# An antibody Fv against a histidine triad nucleotide-binding protein

The target is a bacterial histidine triad nucleotide-binding protein.

Target sequence: MNDSLFTKIRKGEIPGNIVYQDELCFAIEDIAPQAPIHILIIPIKEIEKVSDTSEEDINLLGHLLHVSKKIAQDHNLDNSYRLIINNGAKAGQTVFHIHVHLLGGKSLEWHPA

Starting antibody, heavy chain (H:) and light chain (L:), each numbered sequentially from its own first residue: VH: DVQLQESGPSLVKPSQTLSLTCSVTGDSFRAPVLSWIRKFPGNRLEYMGYVLADGNAYYNPSLKSRISITRDTSKNQYYLDLNSVTTEDTATYYCANRNLNYWGQGTLVTVSA VL: DIVLTQSPATLSVTPGNSVSLSCRASQSIGWRLHWYQQKSHESPRLLIKYASFLMSGIPSRFSGSGSGTDFTLSINSVETEDFGMYFCQQSINSLYTFGGGTKLEIK

Every structure and every effect on binding described here comes from a structure prediction model; these are reasonable guesses, and none has been measured.

## CDR-L2, CDR-H1 and CDR-H2

Round 1 makes a single change in CDR-L2, L:S56T. In the starting design, L:S56 sits at the edge of the interface, only just reaching the target's N76. Judged against the starting design, the L:S56T variant's predicted hold on the target is neither firmer nor looser. The new threonine is modelled with a hydrogen bond to N76, and H:N101 in CDR-H3 picks up one to the target's D74. Threonine keeps serine's hydroxyl and adds only a methyl group, so a small effect is unsurprising. The change is not kept, and the starting design remains the working design.

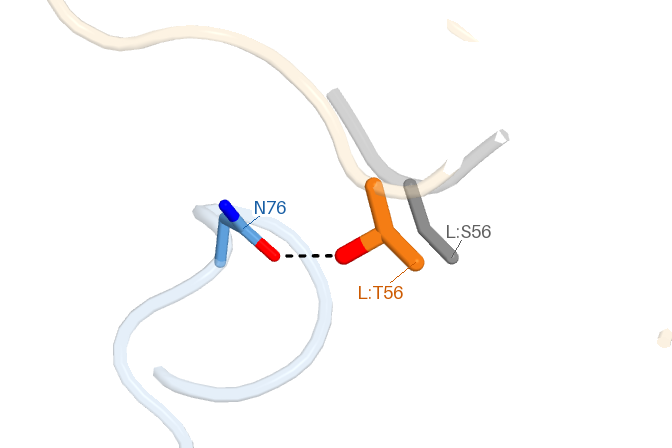
L:S56T in close-up, with the old side chain in gray, the new one in orange and the target's N76 in blue. In every panel, a dashed line is a polar contact in that particular model; the text goes by what most predictions agree on, which may be fewer bonds.

Round 2 brings two changes together: H:V33I in CDR-H1 and H:A53F in CDR-H2. H:V33 lies against the target's Y20 and Q21, while H:A53 rests on Q21 and D22. Predicted binding affinity following H:V33I and H:A53F turns out higher, and the pair is carried forward. H:I33 now also covers I18 and V19, and H:F53 extends to E23 while its backbone hydrogen-bonds to Q21. There are losses too: H:D54 gives up its salt bridge with the target's R10, and L:S94 its hydrogen bond to the backbone of G16. Two larger apolar side chains probably bury more of the strand from I18 to E23, but the round cannot say which of them matters more.

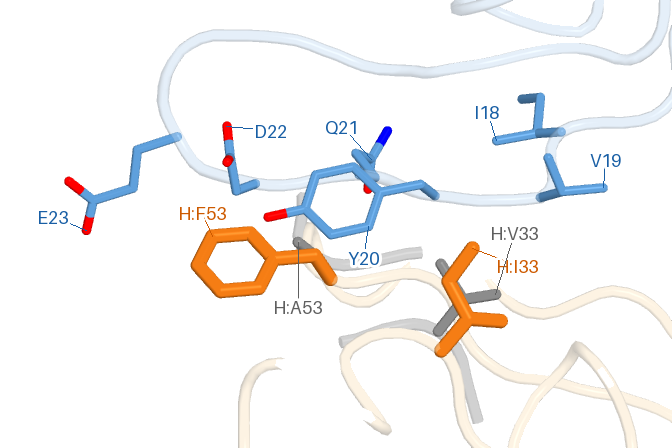
H:V33I and H:A53F beside the target's I18, V19, Y20, Q21, D22 and E23.

Round 3 returns to the same CDR-H1 position with H:I33W. The isoleucine being replaced touches I18, V19, Y20 and Q21. Carrying H:I33W, the binder is, in relation to the working design, predicted to be severely impaired in binding. The model cannot place the tryptophan with any confidence, so there are no new contacts to read. The likely reason is size: the bulky double ring may not fit where isoleucine does. H:I33 stays.

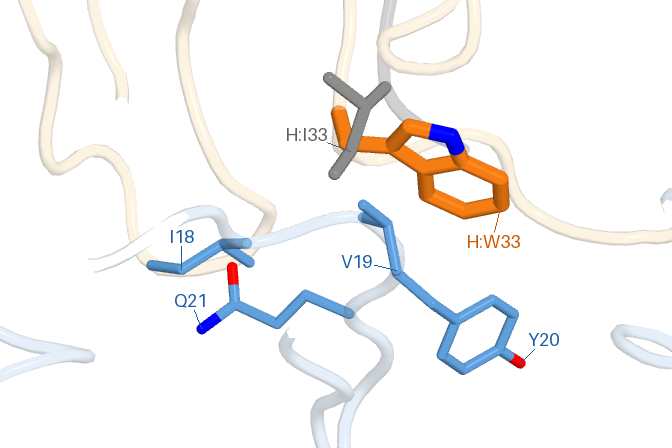
H:I33W beside the target's I18, V19, Y20 and Q21.

## CDR-H3 and CDR-L1

Round 4 pairs H:R98N in CDR-H3 with L:S94Y in CDR-L3. The side chain of H:R98 hydrogen-bonds to the target's N17 and to the backbone of I18, and it also lies along V19. L:S94 does little more than graze G16 and N17. Judged against the working design, the double variant's predicted hold on the target is far looser, and neither change is kept. Neither new residue is placed confidently. Asparagine is shorter than arginine and uncharged, so it probably cannot replace those hydrogen bonds, but the added tyrosine could equally be at fault.

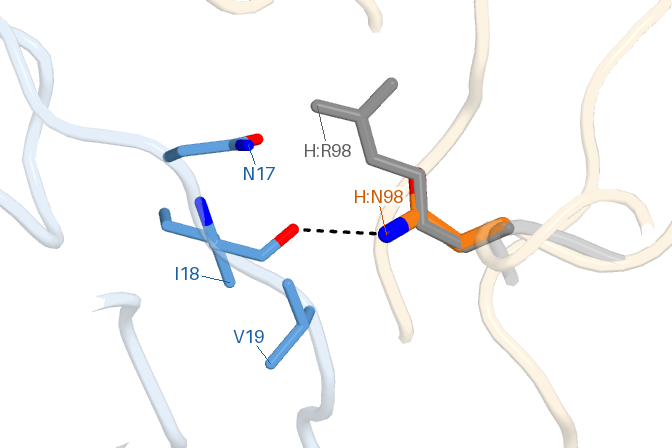
H:R98N beside the target's N17, I18 and V19.

Round 5 alters the same arginine alone, with H:R98D. The contacts at stake are again those with N17, I18 and V19. Predicted binding affinity following H:R98D turns out much lower, and the arginine stays. The aspartate has no trustworthy position in the model. It is short and carries the opposite charge, so it is poorly suited to take over the arginine's role. With nothing else altered, this round shows that a change at H:98 is enough by itself to cost a great deal of predicted binding.

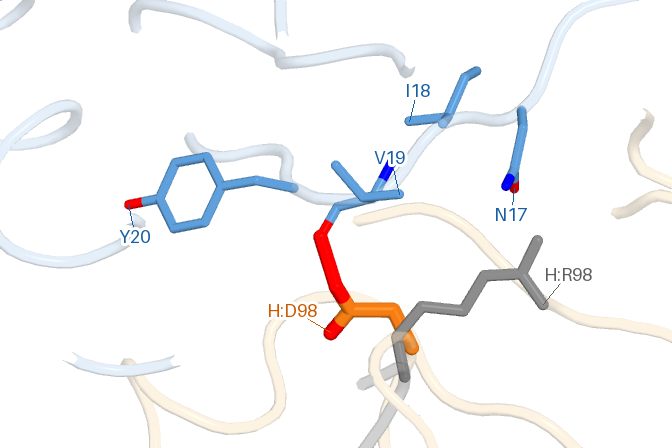
H:R98D beside the target's N17, I18, V19 and Y20.

Round 6 moves to CDR-L1 with two neighboring changes, L:W31Y and L:R32I. L:W31 covers the target's P33, A35 and P36. L:R32 forms a salt bridge with E29, packs against it, and hydrogen-bonds through its side chain to the backbone of D30. Carrying L:W31Y and L:R32I, the binder is, in relation to the working design, predicted to be impaired in binding, and both changes are dropped. L:Y31 now only brushes P36, and L:I32 has just a marginal contact with E29. L:Y50 also comes away from P36, although L:S94 gains a hydrogen bond to the backbone of G16. Isoleucine has no charge to offer E29, which probably contributes, but tryptophan's larger surface is lost in the same step and the two effects cannot be separated.

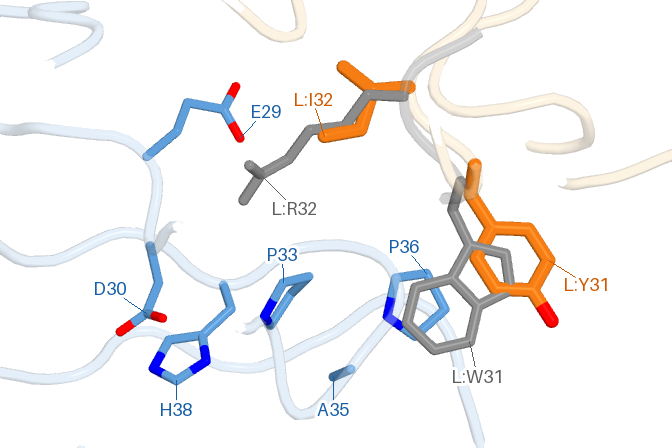
L:W31Y and L:R32I beside the target's E29, D30, P33, A35, P36 and H38.

Round 7 comes back to CDR-H3 with H:R98F. The arginine still bonds to N17 and the backbone of I18 and rests on V19. Judged against the working design, the H:R98F variant's predicted hold on the target is far looser, so H:R98 is retained. The phenylalanine, too, lacks a confident placement. It has bulk, but its side chain cannot form the arginine's hydrogen bonds, and that is the likeliest explanation.

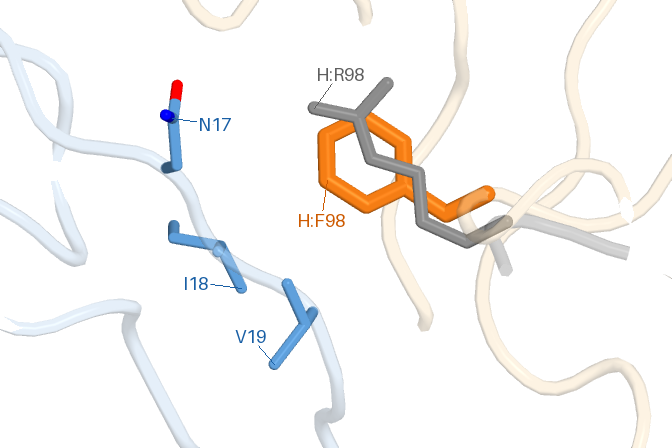
H:R98F beside the target's N17, I18 and V19.

## CDR-H1 and the light chain's second and third loops

Round 8 makes a conservative change in CDR-H1, H:F29Y. The phenylalanine lies against the target's K70. Predicted binding affinity following H:F29Y turns out essentially unchanged, and the phenylalanine is kept. The tyrosine occupies the same place against K70. Both residues present an aromatic ring, and the added hydroxyl finds no listed partner, which fits the flat result.

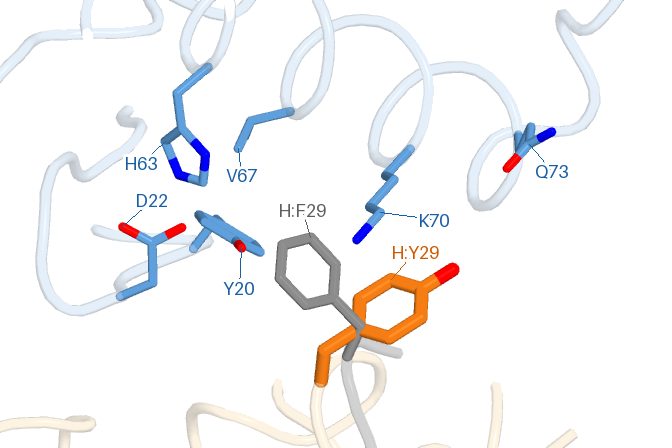
H:F29Y, with the target's Y20, D22, H63, V67, K70 and Q73 drawn.

Round 9 changes CDR-L2 with L:F53I. The phenylalanine touches H75, N76, L77 and G105 on the target. Carrying L:F53I, the binder is, in relation to the working design, predicted to be improved in binding, and the isoleucine is carried forward. It sits against I37 and G105, leaving H75, N76 and L77 behind, while L:Y50 loses its hydrogen bond to H75. On paper this looks like a loss, so the contacts do not explain the gain. One possibility is that the smaller aliphatic side chain suits I37 better.

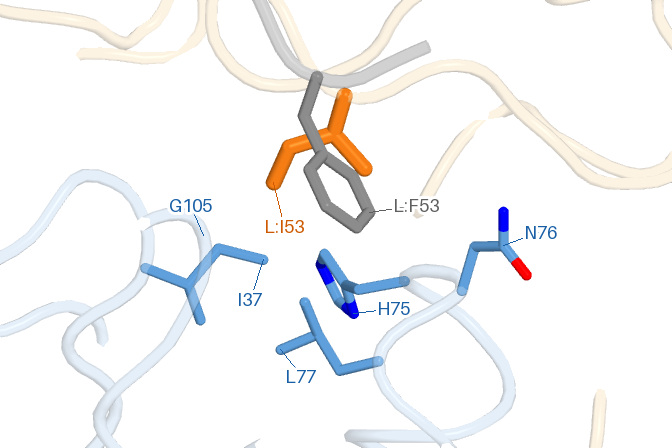
L:F53I beside the target's I37, H75, N76, L77 and G105.

Round 10 alters the next residue along, with L:L54I. L:L54 contributes a hydrogen bond from its backbone to the target's N76. Judged against the working design, the L:L54I variant's predicted hold on the target is neither firmer nor looser, and the leucine stays. The backbone bond to N76 survives intact. Since the side chain takes no part in it, swapping one aliphatic group for another would be expected to matter little.

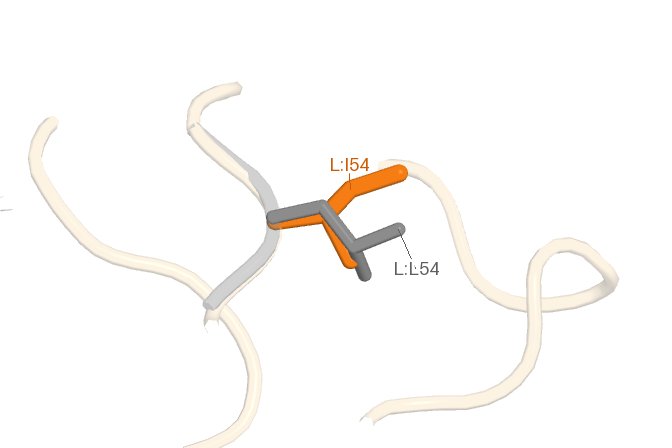
L:L54I, where no target residue is close enough to be drawn.

Round 11 turns to CDR-L3 with L:N93Y. The asparagine makes only a glancing contact with the target's N17. Predicted binding affinity following L:N93Y turns out about the same, and the asparagine is kept. The tyrosine is much larger, yet its contact with N17 is just as slight. The extra ring probably finds little of the target to cover.

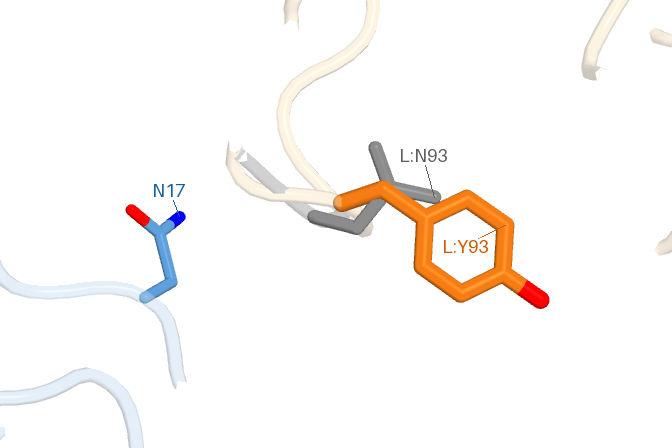
L:N93Y beside the target's N17.

Round 12 replaces a central residue of CDR-L2, with L:Y50Q. The tyrosine hydrogen-bonds to the target's E29 and packs against E29, P36, I37 and H75. Carrying L:Y50Q, the binder is, in relation to the working design, predicted to be impaired in binding, so the tyrosine stays. The glutamine still rests on P36 and I37 but no longer reaches E29 or H75. Those lost contacts may contribute, though the model does not show that they are the cause.

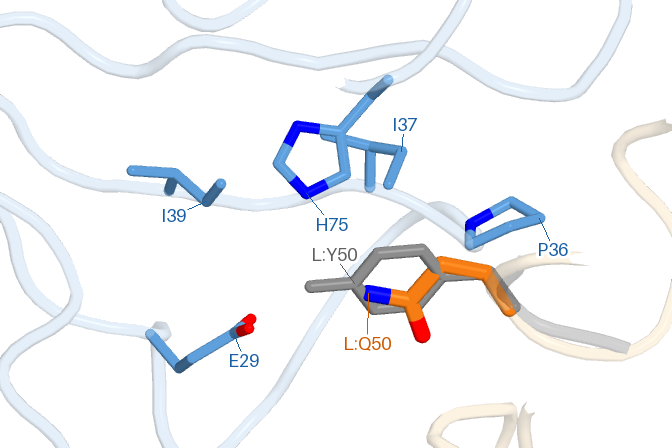
L:Y50Q beside the target's E29, P36, I37, I39 and H75.

Round 13 tests the same position with L:Y50T, so the same tyrosine contacts are at stake. Judged against the working design, the L:Y50T variant's predicted hold on the target is neither firmer nor looser, and the tyrosine is again kept. Threonine touches P36 and I37 and misses E29 and H75, just as glutamine does. The lost contacts therefore cannot by themselves explain why glutamine fares worse. A new hydrogen bond from H:R30 to the target's Q73 may compensate here, but that is uncertain.

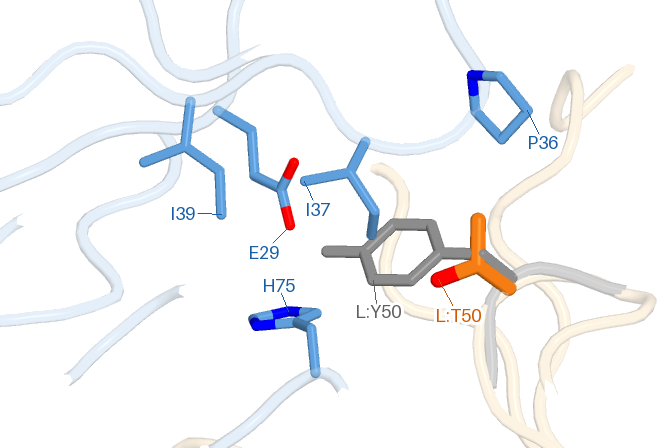
L:Y50T beside the target's E29, P36, I37, I39 and H75.

## CDR-H1 and CDR-H3 along the Y20 strand

Round 14 changes CDR-H1 with H:P32F. The proline sits against the target's Y20. Predicted binding affinity following H:P32F turns out higher, and the phenylalanine joins the working design. It covers D22 as well as Y20. Nearby, H:I33 regains contact with Q21 and L:S94 settles against N17, while H:D54 loses a hydrogen bond to Q21. The larger aromatic ring probably gives Y20 more surface to pack against than proline does.

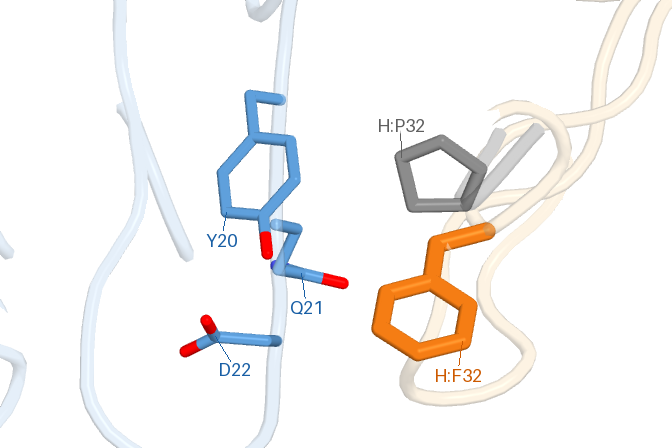
H:P32F beside the target's Y20, Q21 and D22.

Round 15 combines H:N99R in CDR-H3 with L:S94N in CDR-L3. H:N99 hydrogen-bonds to the target's D74, and L:S94 lies against N17. Carrying H:N99R and L:S94N, the binder is, in relation to the working design, predicted to be impaired in binding, and both changes are set aside. Yet the new contacts look generous. H:R99 forms a salt bridge with D74, packs on H75 and hydrogen-bonds to the backbone of V19, and L:N94 bonds to the backbone of G16. H:F29 also meets Y20, and H:D54 recovers its hydrogen bond to Q21. The contacts do not explain the loss, nor do they show which change is responsible.

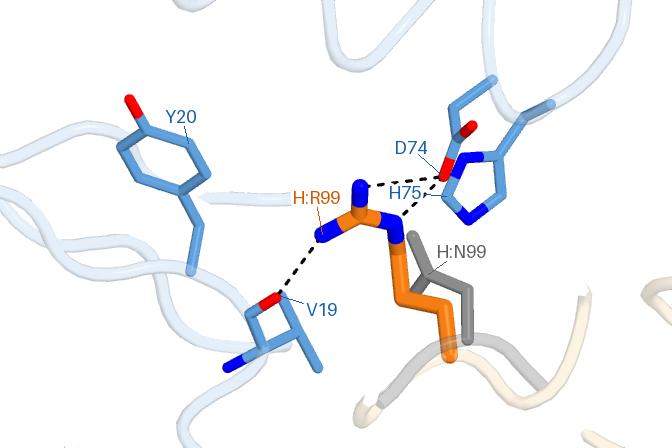
H:N99R beside the target's V19, Y20, D74 and H75.

Round 16 joins H:F32S in CDR-H1 to L:N93G in CDR-L3. H:F32 covers Y20 and D22, and L:N93 just reaches N17. Judged against the working design, the double variant's predicted hold on the target is neither firmer nor looser, and neither change is adopted. H:S32 keeps contact with Y20, and its side chain hydrogen-bonds to the backbone of Q21; L:G93 still skims N17. H:F29 now reaches Y20 and I71, and H:R30 packs on D74, while H:I33 loses Q21 and L:K49 loses H75. The serine's new hydrogen bond may offset the lost ring.

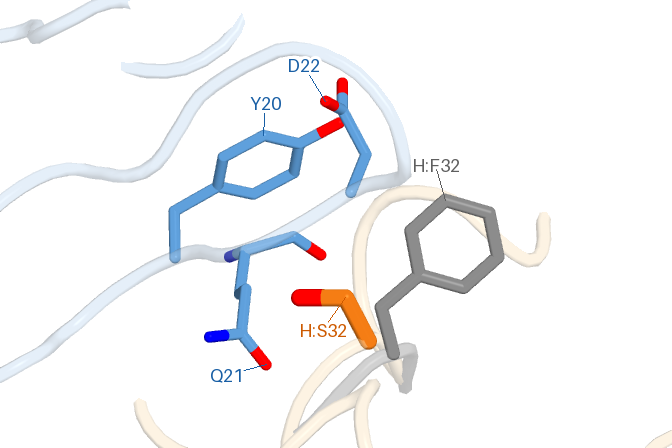
H:F32S beside the target's Y20, Q21 and D22.

Round 17 makes H:F32S alone, putting the same contacts with Y20 and D22 at stake. Predicted binding affinity following H:F32S turns out unchanged, within the model's resolution, and the phenylalanine stays. The serine again touches Y20 and bonds to the backbone of Q21. H:F29 reaches Y20 and I71, H:D54 hydrogen-bonds to Q21, and H:I33 loses Q21. With L:N93 left alone, the result is the same, so a small polar residue at H:32 seems able to stand in for the ring.

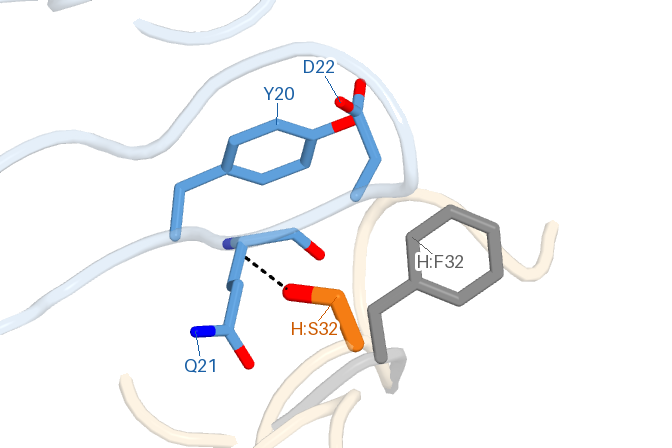
H:F32S as a lone change, beside the target's Y20, Q21 and D22.

## The final design and what this target wants

The best design overall is the one that emerged from round 14. It carries H:P32F, H:V33I, H:A53F and L:F53I, and its predicted binding is far stronger than that of the starting design.

Final design, heavy chain then light chain: VH: DVQLQESGPSLVKPSQTLSLTCSVTGDSFRAFILSWIRKFPGNRLEYMGYVLFDGNAYYNPSLKSRISITRDTSKNQYYLDLNSVTTEDTATYYCANRNLNYWGQGTLVTVSA VL: DIVLTQSPATLSVTPGNSVSLSCRASQSIGWRLHWYQQKSHESPRLLIKYASILMSGIPSRFSGSGSGTDFTLSINSVETEDFGMYFCQQSINSLYTFGGGTKLEIK

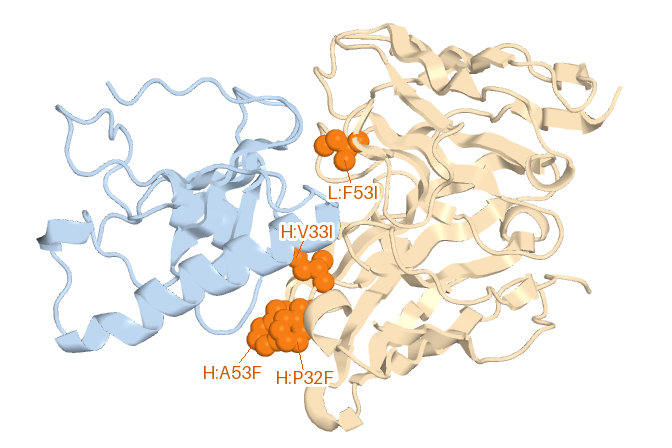
The whole final complex, with the target in pale blue, the binder in pale orange and the side chains that differ from the start as orange spheres.

The predictions favor a heavy chain that covers the target's strand from I18 to E23 with apolar side chains of the right size. At H:33 they favor isoleucine and speak strongly against tryptophan. Phenylalanine at H:53 looks helpful, but it arrived together with H:I33, so its own share is unknown. At H:32, phenylalanine improves on proline, and serine does about as well as phenylalanine. H:29 accepts either phenylalanine or tyrosine against K70.

H:R98 is the clearest position to protect. Aspartate and phenylalanine are each predicted to be very damaging there, and asparagine fares just as badly, although it was tried only alongside L:S94Y. What this spot appears to need is a long, positively charged side chain that can hydrogen-bond to N17 and the backbone of I18.

On the light chain, the predictions favor keeping L:W31 over P33, A35 and P36 and L:R32 opposite the acidic E29, though the two were only ever changed together. Isoleucine is preferred to phenylalanine at L:53, near I37 and G105. L:50 tolerates tyrosine or threonine but not glutamine, for reasons the contacts leave open. The conservative changes at L:54 and L:56 make little difference, and neither does tyrosine at L:93.

Extra contacts are no guarantee of a better design. H:N99R with L:S94N adds a salt bridge and is still predicted to bind less well, while L:F53I gives up contacts and is predicted to bind better. The predictions reward side chains that suit their place on this surface more reliably than they reward added bulk or charge.